# Tuning a minibinder against a bacterial STAS domain

Target, a bacterial STAS domain-containing protein: MKVPILKQGNVLIATVQSVLSDQDFLTLQQDLSQQVNKYRAHGVVIDITELDVMDSFSTRTLRNIANILKLRGAETIIVGMQPDVAFAMVQLGLTLPNVKTARDLEEGLALLHGTH

Starting binder, 77 residues: SNDARVAKLEKIFDKAANDPEAFEEFKKGLKAKLPGLMKKRGFSSEQQDEFVRKLVEAAKNEPEGAAQIALTLLQLA

Folding the sequences together gives this model.
């Protein structure tokens, strides 16, 4: 399953569906890395509103995405994190360092304006 | 601002990790602010205490990340 990526100005917006395999997350990493370079994006918003399950692999892969994109000059914002996802991350002892969070896309885009 | 709130939470986590009295104050404050979310998920008092311990423990290694998660939960409450 391929994650849709929308370009809006100098920002990429990825909309994560409710169920992604480990391979889908790795494909997302590759796609975002390629498109950040292609469009010289300075920010990426990853919308996980539909994501209701996270495990150690998905959390670590999102961390890797944010780290790779930052090395390529793009800040990553996660939006739409459900409470059950946040609780699960704490139970796993995992967080998303170098990633800011926001309630929704509008707020996430506003945070990126402060990181130019 | 969110950056100021994150920095404040990092300071609270550091104090809670090193001072049992500060830990209890943080736990009390969090449980007062998140009752809807935790009650909806069926958290017992013991489960709420364990969640706070795990959050503070996560903050020892990744203070900014733990603060972002805490802020996210507080904004959803």
């Amino acid at each position: 399953m391929k994650v849709p990526i929308l370009k809006q100005g100098n920002v990429l917006i990825a909309t994560v569906q409710s169920v992604l395999s480990d391979q889908d997350f790795l494909t997302l990493q590759q796609d975002l890395s390629q498109q950040v370079n292609k469009y010289r994006a300075h920010g990426v918003v990853i919308d996980i509103t539909e994501l209701d399950v996270m495990d150690s692999f998905s959390t670590r892969t999102l961390r890797n995405i944010a780290n790779i994109l930052k090395l390529r000059g793009a800040e990553t914002i996660i939006v739409g994190m459900q409470p059950d996802v946040a609780f699960a991350m704490v139970q796993l002892g995992l967080t998303l360092p170098n990633v800011k969070t926001a309630r929704d896309l509008e707020e996430g885009l506003a945070l990126l304006h402060g990181t130019h | 601002s969110n950056d100021a709130r994150v920095a404040k939470l990092e300071k609270i986590f550091d104090k809670a990790a090193n001072d049992p009295e500060a830990f209890e104050e943080f736990k009390k404050g969090l449980k007062a602010k998140l009752p809807g979310l935790m009650k909806k998920r069926g958290f017992s008092s013991e489960q709420q205490d364990e969640f706070v311990r795990k959050l503070v423990e996560a903050a020892k290694n990744e203070p900014e990340g733990a603060a972002q998660i805490a802020l996210t939960l507080l904004q959803l409450a």

The site centred on a target helix bearing P83, A86, F87 and V90, flanked by a loop containing T95 and a strand containing T101. Binder helices 2, 3 and 4 gathered around the largely nonpolar helical patch, while helix 1 reached the strand. All structures and outcomes here were computed rather than measured, so effects on binding are at best plausible predictions.

Each mutant was made from the running best, initially the starting binder. Swap positions refer to the binder.

## 1. Positions 62 and 64

The first mutant swapped E to Y at position 62 and E to Q at position 64. Loop residue E62 had salt-bridged target R63, hydrogen-bonded to T95 and rested against P97; E64 had grazed target N98. It ranked far lower, and no reliable pose emerged. Losing the loop's polar contacts was a plausible cause, though neither swap was tested alone.

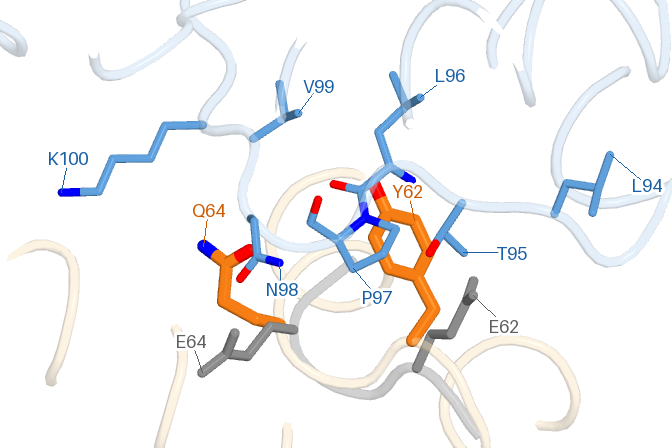
E62Y and E64Q laid onto the earlier pose near target T95, P97 and N98, with old side chains gray, new ones orange and target residues blue. In every panel, a dashed line is a polar contact in that particular model; the discussion ignores those that don't recur across predictions.

## 2. Positions 55 and 64

Next came L to N at position 55 and E to A at position 64. L55, on helix 3, had leaned on target V90, while E64 was peripheral. The mutant ranked far lower and could not be placed confidently. A polar amide probably made a poor partner for valine.

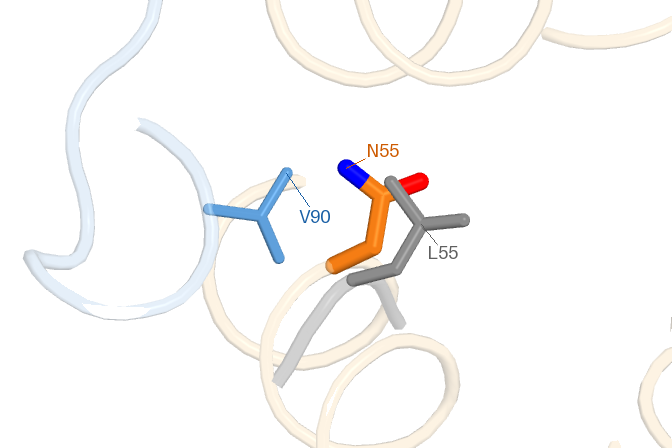
L55N beside target V90.

## 3. Positions 62 and 73

E to A at position 62 accompanied L to A at position 73. E62 had held target R63 and T95; L73, on helix 4, had covered target P83, A86 and F87. This pair ranked far lower, leaving the pose uncertain. Alanine presumably supplied neither the loop's hydrogen bonds nor enough nonpolar surface.

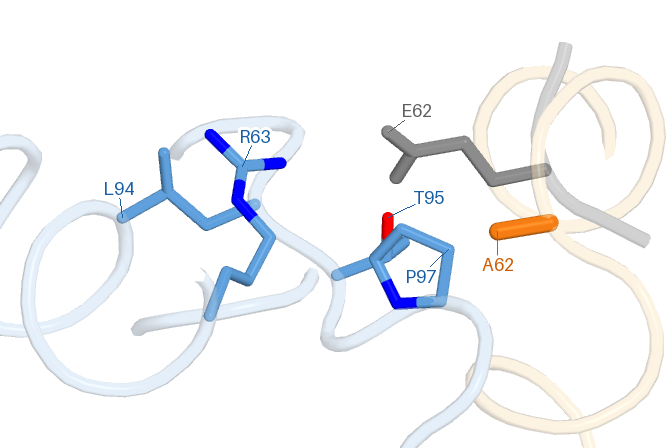
E62A near target R63, T95 and P97.

## 4. Position 73

A single swap, L to F at position 73, enlarged the residue over target P83, A86 and F87. It ranked lower. The ring touched target V90 instead of F87, and binder I69 lost V90, suggesting that the bulk disturbed neighbouring packing.

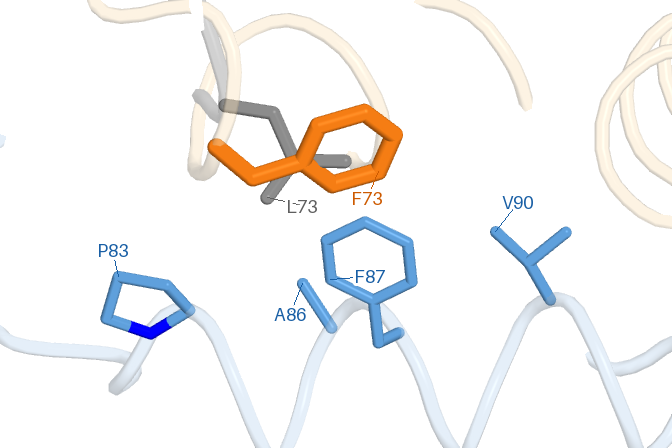
L73F among target P83, A86, F87 and V90.

## 5. Positions 41 and 51

This mutant combined R to M at position 41 with F to S at position 51. R41, on helix 2, had touched target P83 and F87 and paired with D84; F51, on helix 3, had covered target F87 and V90. It ranked far lower, without a dependable pose. Removing the aromatic cover may have been the greater cost.

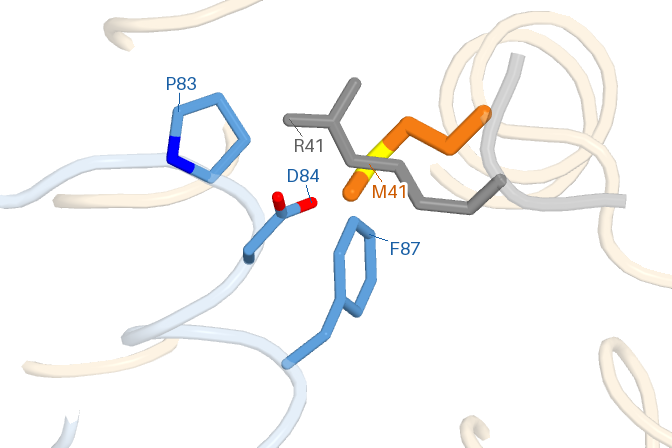
R41M near target P83, D84 and F87.

## 6. Position 2

N to R at position 2 changed a helix 1 residue that had only brushed target T101, E107 and L111. The mutant ranked higher and became the running best. R2 hydrogen-bonded to target T101, salt-bridged E107 and lay against L111. Arginine's reach and positive charge apparently suited this edge of the site.

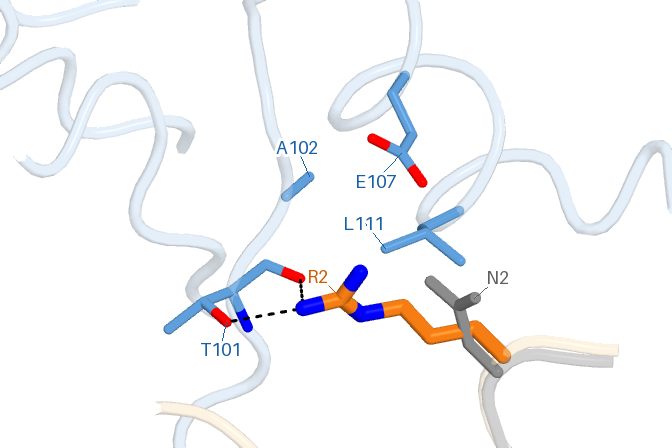
N2R near target T101, E107 and L111.

## 7. Position 66

A to S at position 66 added a hydroxyl on helix 4, where alanine had scarcely met target T95. The result ranked lower. Serine remained marginal, but binder E62 lost its bond to the target T95 backbone and binder I69 lost target V90, suggesting an indirect effect.

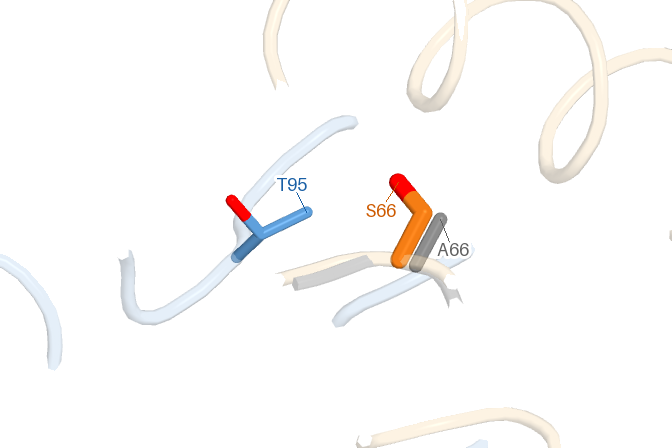
A66S beside target T95.

## 8. Positions 69 and 73

I to V at position 69 and L to A at position 73 shortened neighbours on helix 4. I69 had contacted target A86, M89, V90 and T95; L73 had covered target P83, A86 and F87. The mutant ranked far lower. V69 traded target V90 for L96, and A73 no longer reached target P83. The interface centre was probably underfilled.

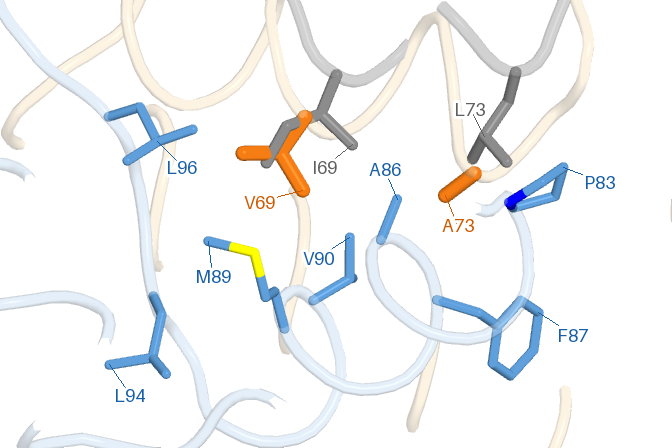
I69V and L73A facing target P83, A86, F87, M89 and V90.

## 9. Positions 64 and 73

E to D at position 64, beside target N98, was paired with L to Y at position 73, over target P83, A86 and F87. Together they ranked far lower. D64 stayed peripheral. Y73 kept leucine's partners and bonded to the target P83 backbone, but binder D3, R41 and E62 lost contacts. As with phenylalanine, a ring seemed to unsettle the fit.

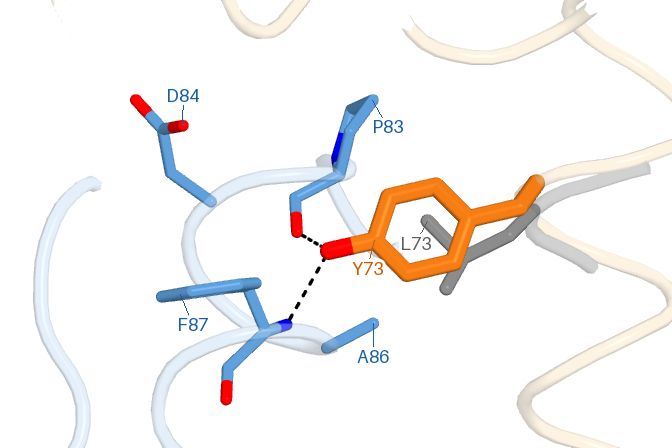
L73Y near target P83, A86 and F87.

## 10. Positions 69 and 76

The swaps were I to E at position 69 and L to D at position 76. I69 had sat against target A86, M89, V90 and T95, and L76 against target P83. The mutant ranked far lower, with no trustworthy pose. Burying carboxylates against nonpolar surface likely cost them water without offering partners in return.

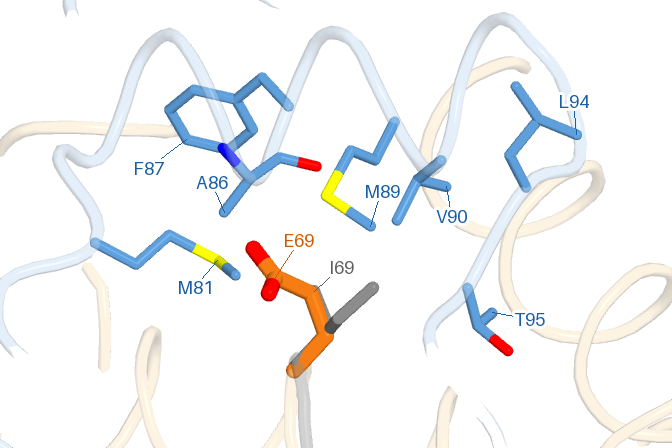
I69E laid onto the earlier pose near target A86, M89 and V90.

## 11. Positions 38 and 75

M to F at position 38 came with Q to D at position 75. M38, on helix 2, had touched target F87; Q75, on helix 4, had skimmed target R103 and E107. The pair ranked higher and was carried forward. F38 met target F87, and D75 settled against target R103. Aromatic packing, charge complementarity or both may have helped.

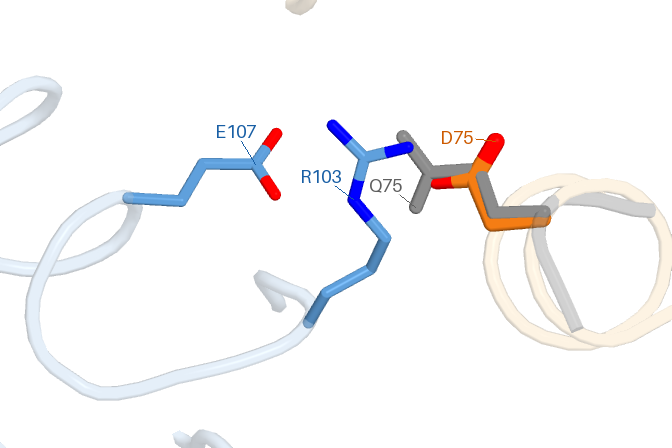
Q75D near target R103 and E107.

## 12. Positions 2 and 37

This mutant carried R to E at position 2 and L to R at position 37. R2 had engaged target T101, E107 and L111; L37, on helix 2, had touched target P83 and F87. It ranked far lower. R37 kept leucine's partners, but E2 made no lasting contact, and binder Q68 lost hydrogen bonds to target T101. Repulsion from target E107 plausibly contributed.

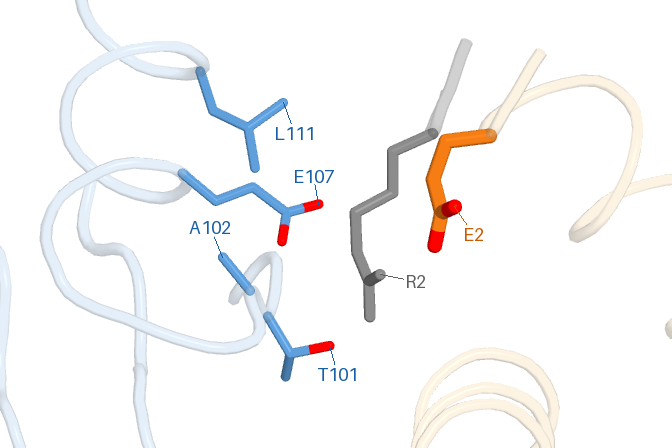
R2E near target T101, E107 and L111.

## 13. Positions 62 and 76

E to D at position 62 joined L to H at position 76. E62 had contacted target R63, T95 and P97, and L76 target P83. Ranking higher, this mutant became the running best. D62 retained the hydrogen bond to target T95 but lost the R63 salt bridge, while H76 stayed on target P83. These contacts did not explain the gain.

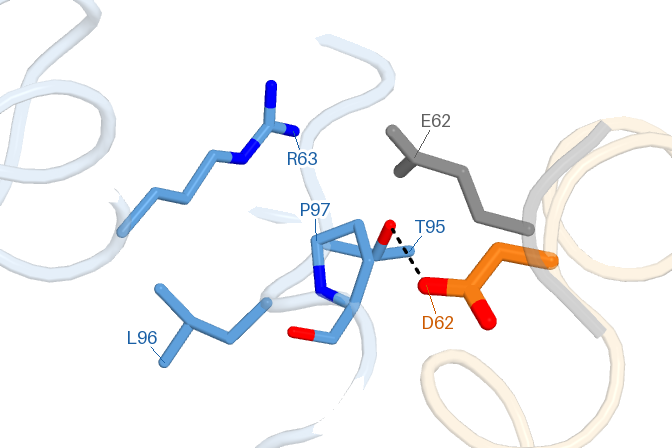
E62D near target R63, T95 and P97.

## 14. Positions 51 and 72

F to W at position 51 was combined with T to V at position 72. F51 had covered target F87 and V90; T72, on helix 4, had touched target M81. The mutant ranked higher, and both swaps were kept. W51 added contact with target Q91 and a hydrogen bond to the F87 backbone; V72 added target A86 and T101. Either the larger ring, with its NH donor, or valine's nonpolar surface could have been responsible.

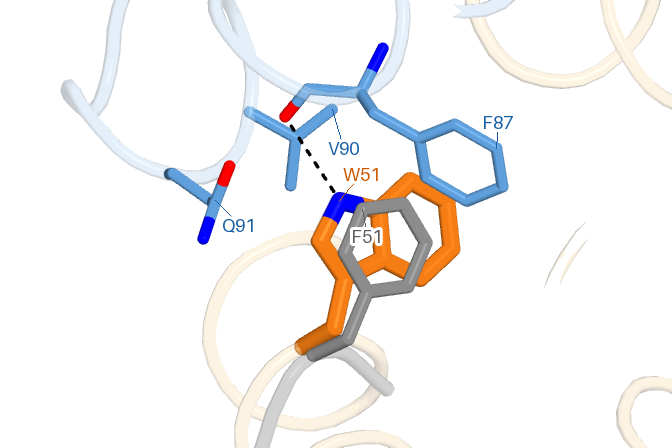
F51W against target F87, V90 and Q91.

## 15. Positions 62 and 76

Next were D to P at position 62 and H to N at position 76. D62 had bonded to target T95 and touched P97; H76 had rested on target P83. The result ranked far lower. N76 kept its partner, but P62 retained only target P97. Proline's inability to replace the hydrogen bond probably mattered.

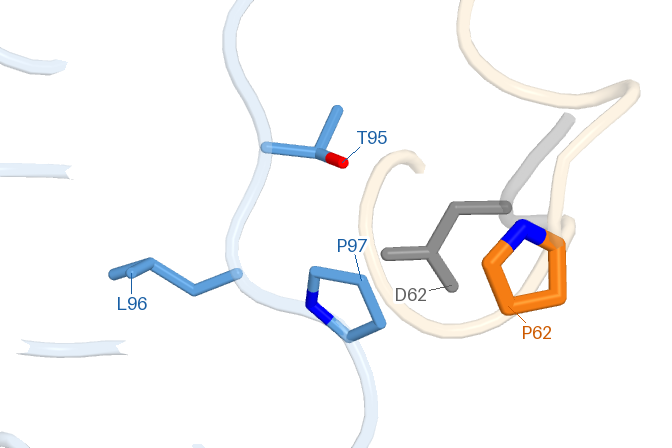
D62P beside target T95, L96 and P97.

## 16. Position 41

R to E at position 41 reversed the charge of a residue that had salt-bridged target D84, touched F87 and bonded to Q91. The mutant ranked about the same, so the running best stood. E41 still met target F87, despite sitting near the like-charged D84. The salt bridge therefore seemed dispensable.

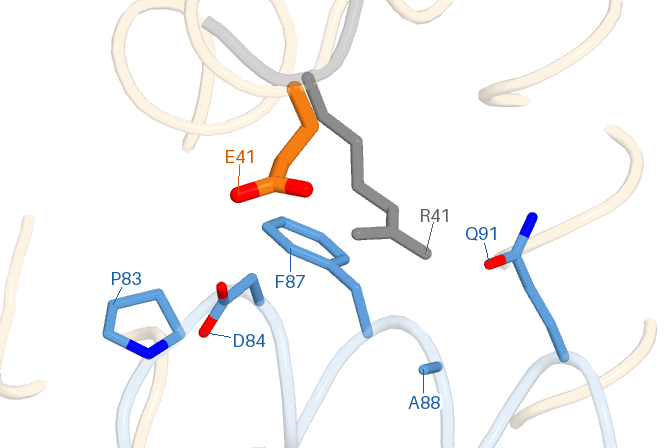
R41E near target D84, F87 and Q91.

## 17. Positions 69 and 75

I to R at position 69 accompanied D to N at position 75. I69 had contacted target A86, M89 and T95; D75 had lain against target R103, near E107. This pair ranked far lower. R69 exchanged target T95 for M81, N75 hardly reached target R103, and binder R2 lost contacts. A charge in the nonpolar centre was a likely culprit.

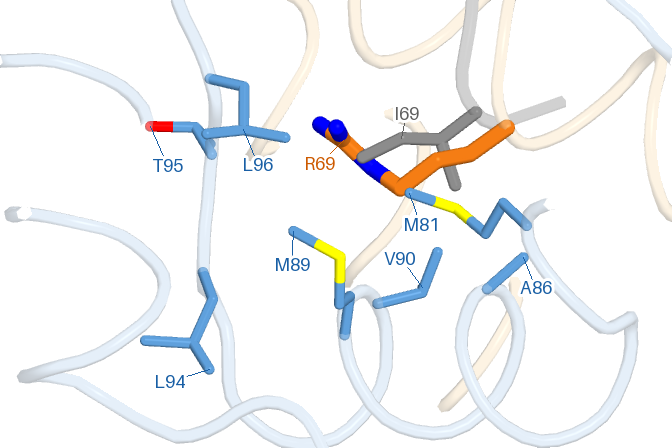
I69R among target M81, A86, M89 and T95.

## 18. Positions 62 and 72

D to L at position 62 was paired with V to Y at position 72. D62 had bonded to target T95; V72 had touched target M81, A86 and T101. The mutant ranked far lower. L62 kept its packing without the hydrogen bond, while Y72 left target T101 for P83 and bonded to the M81 backbone. Lost polarity or added bulk could have been the cause.

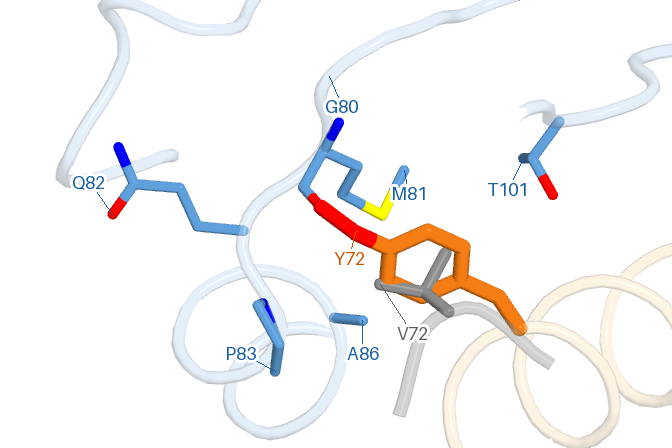
V72Y near target M81, P83, A86 and T101.

## What the target wants

The overall best was mutant 14, which ranked far higher than the start and carried the new residues R2, F38, W51, D62, V72, D75 and H76.

Final binder: SRDARVAKLEKIFDKAANDPEAFEEFKKGLKAKLPGLFKKRGFSSEQQDEWVRKLVEAAKNDPEGAAQIALVLLDHA

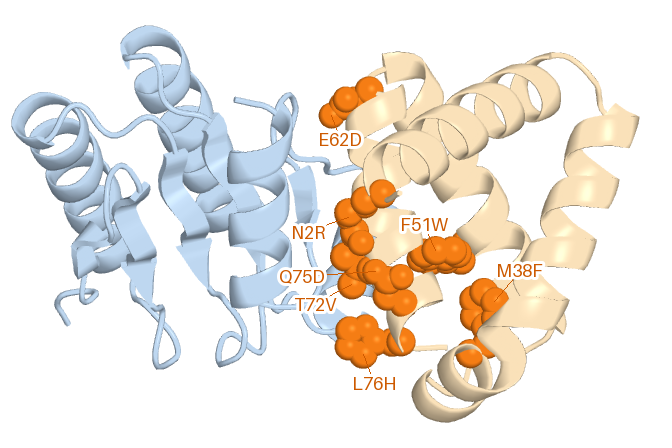
The final complex, with the target pale blue, the binder pale orange and side chains changed from the start as orange spheres.

The predictions favor a closely fitted nonpolar centre over the target helix: aliphatic binder residues L55, I69, V72 and L73, with aromatic F38 and W51 around target F87. At the rim, they favor a long cation at position 2 reaching target T101, alongside binder Q68, and a short hydrogen-bonding acid at 62 for target T95. Binder D75 beside target R103 and H76 on target P83 also fit, although every retained swap except R2 arrived in a pair, leaving individual credit uncertain. Charge at position 41 appeared to matter little.

The predictions disfavor rings at binder position 73 and serine at 66. On the weaker evidence of paired swaps, they also disfavor charge at 69, smaller side chains at 69 and 73, small polar residues at 51 or 55, tyrosine at 72, an acid at 2 and removal of the acid at 62.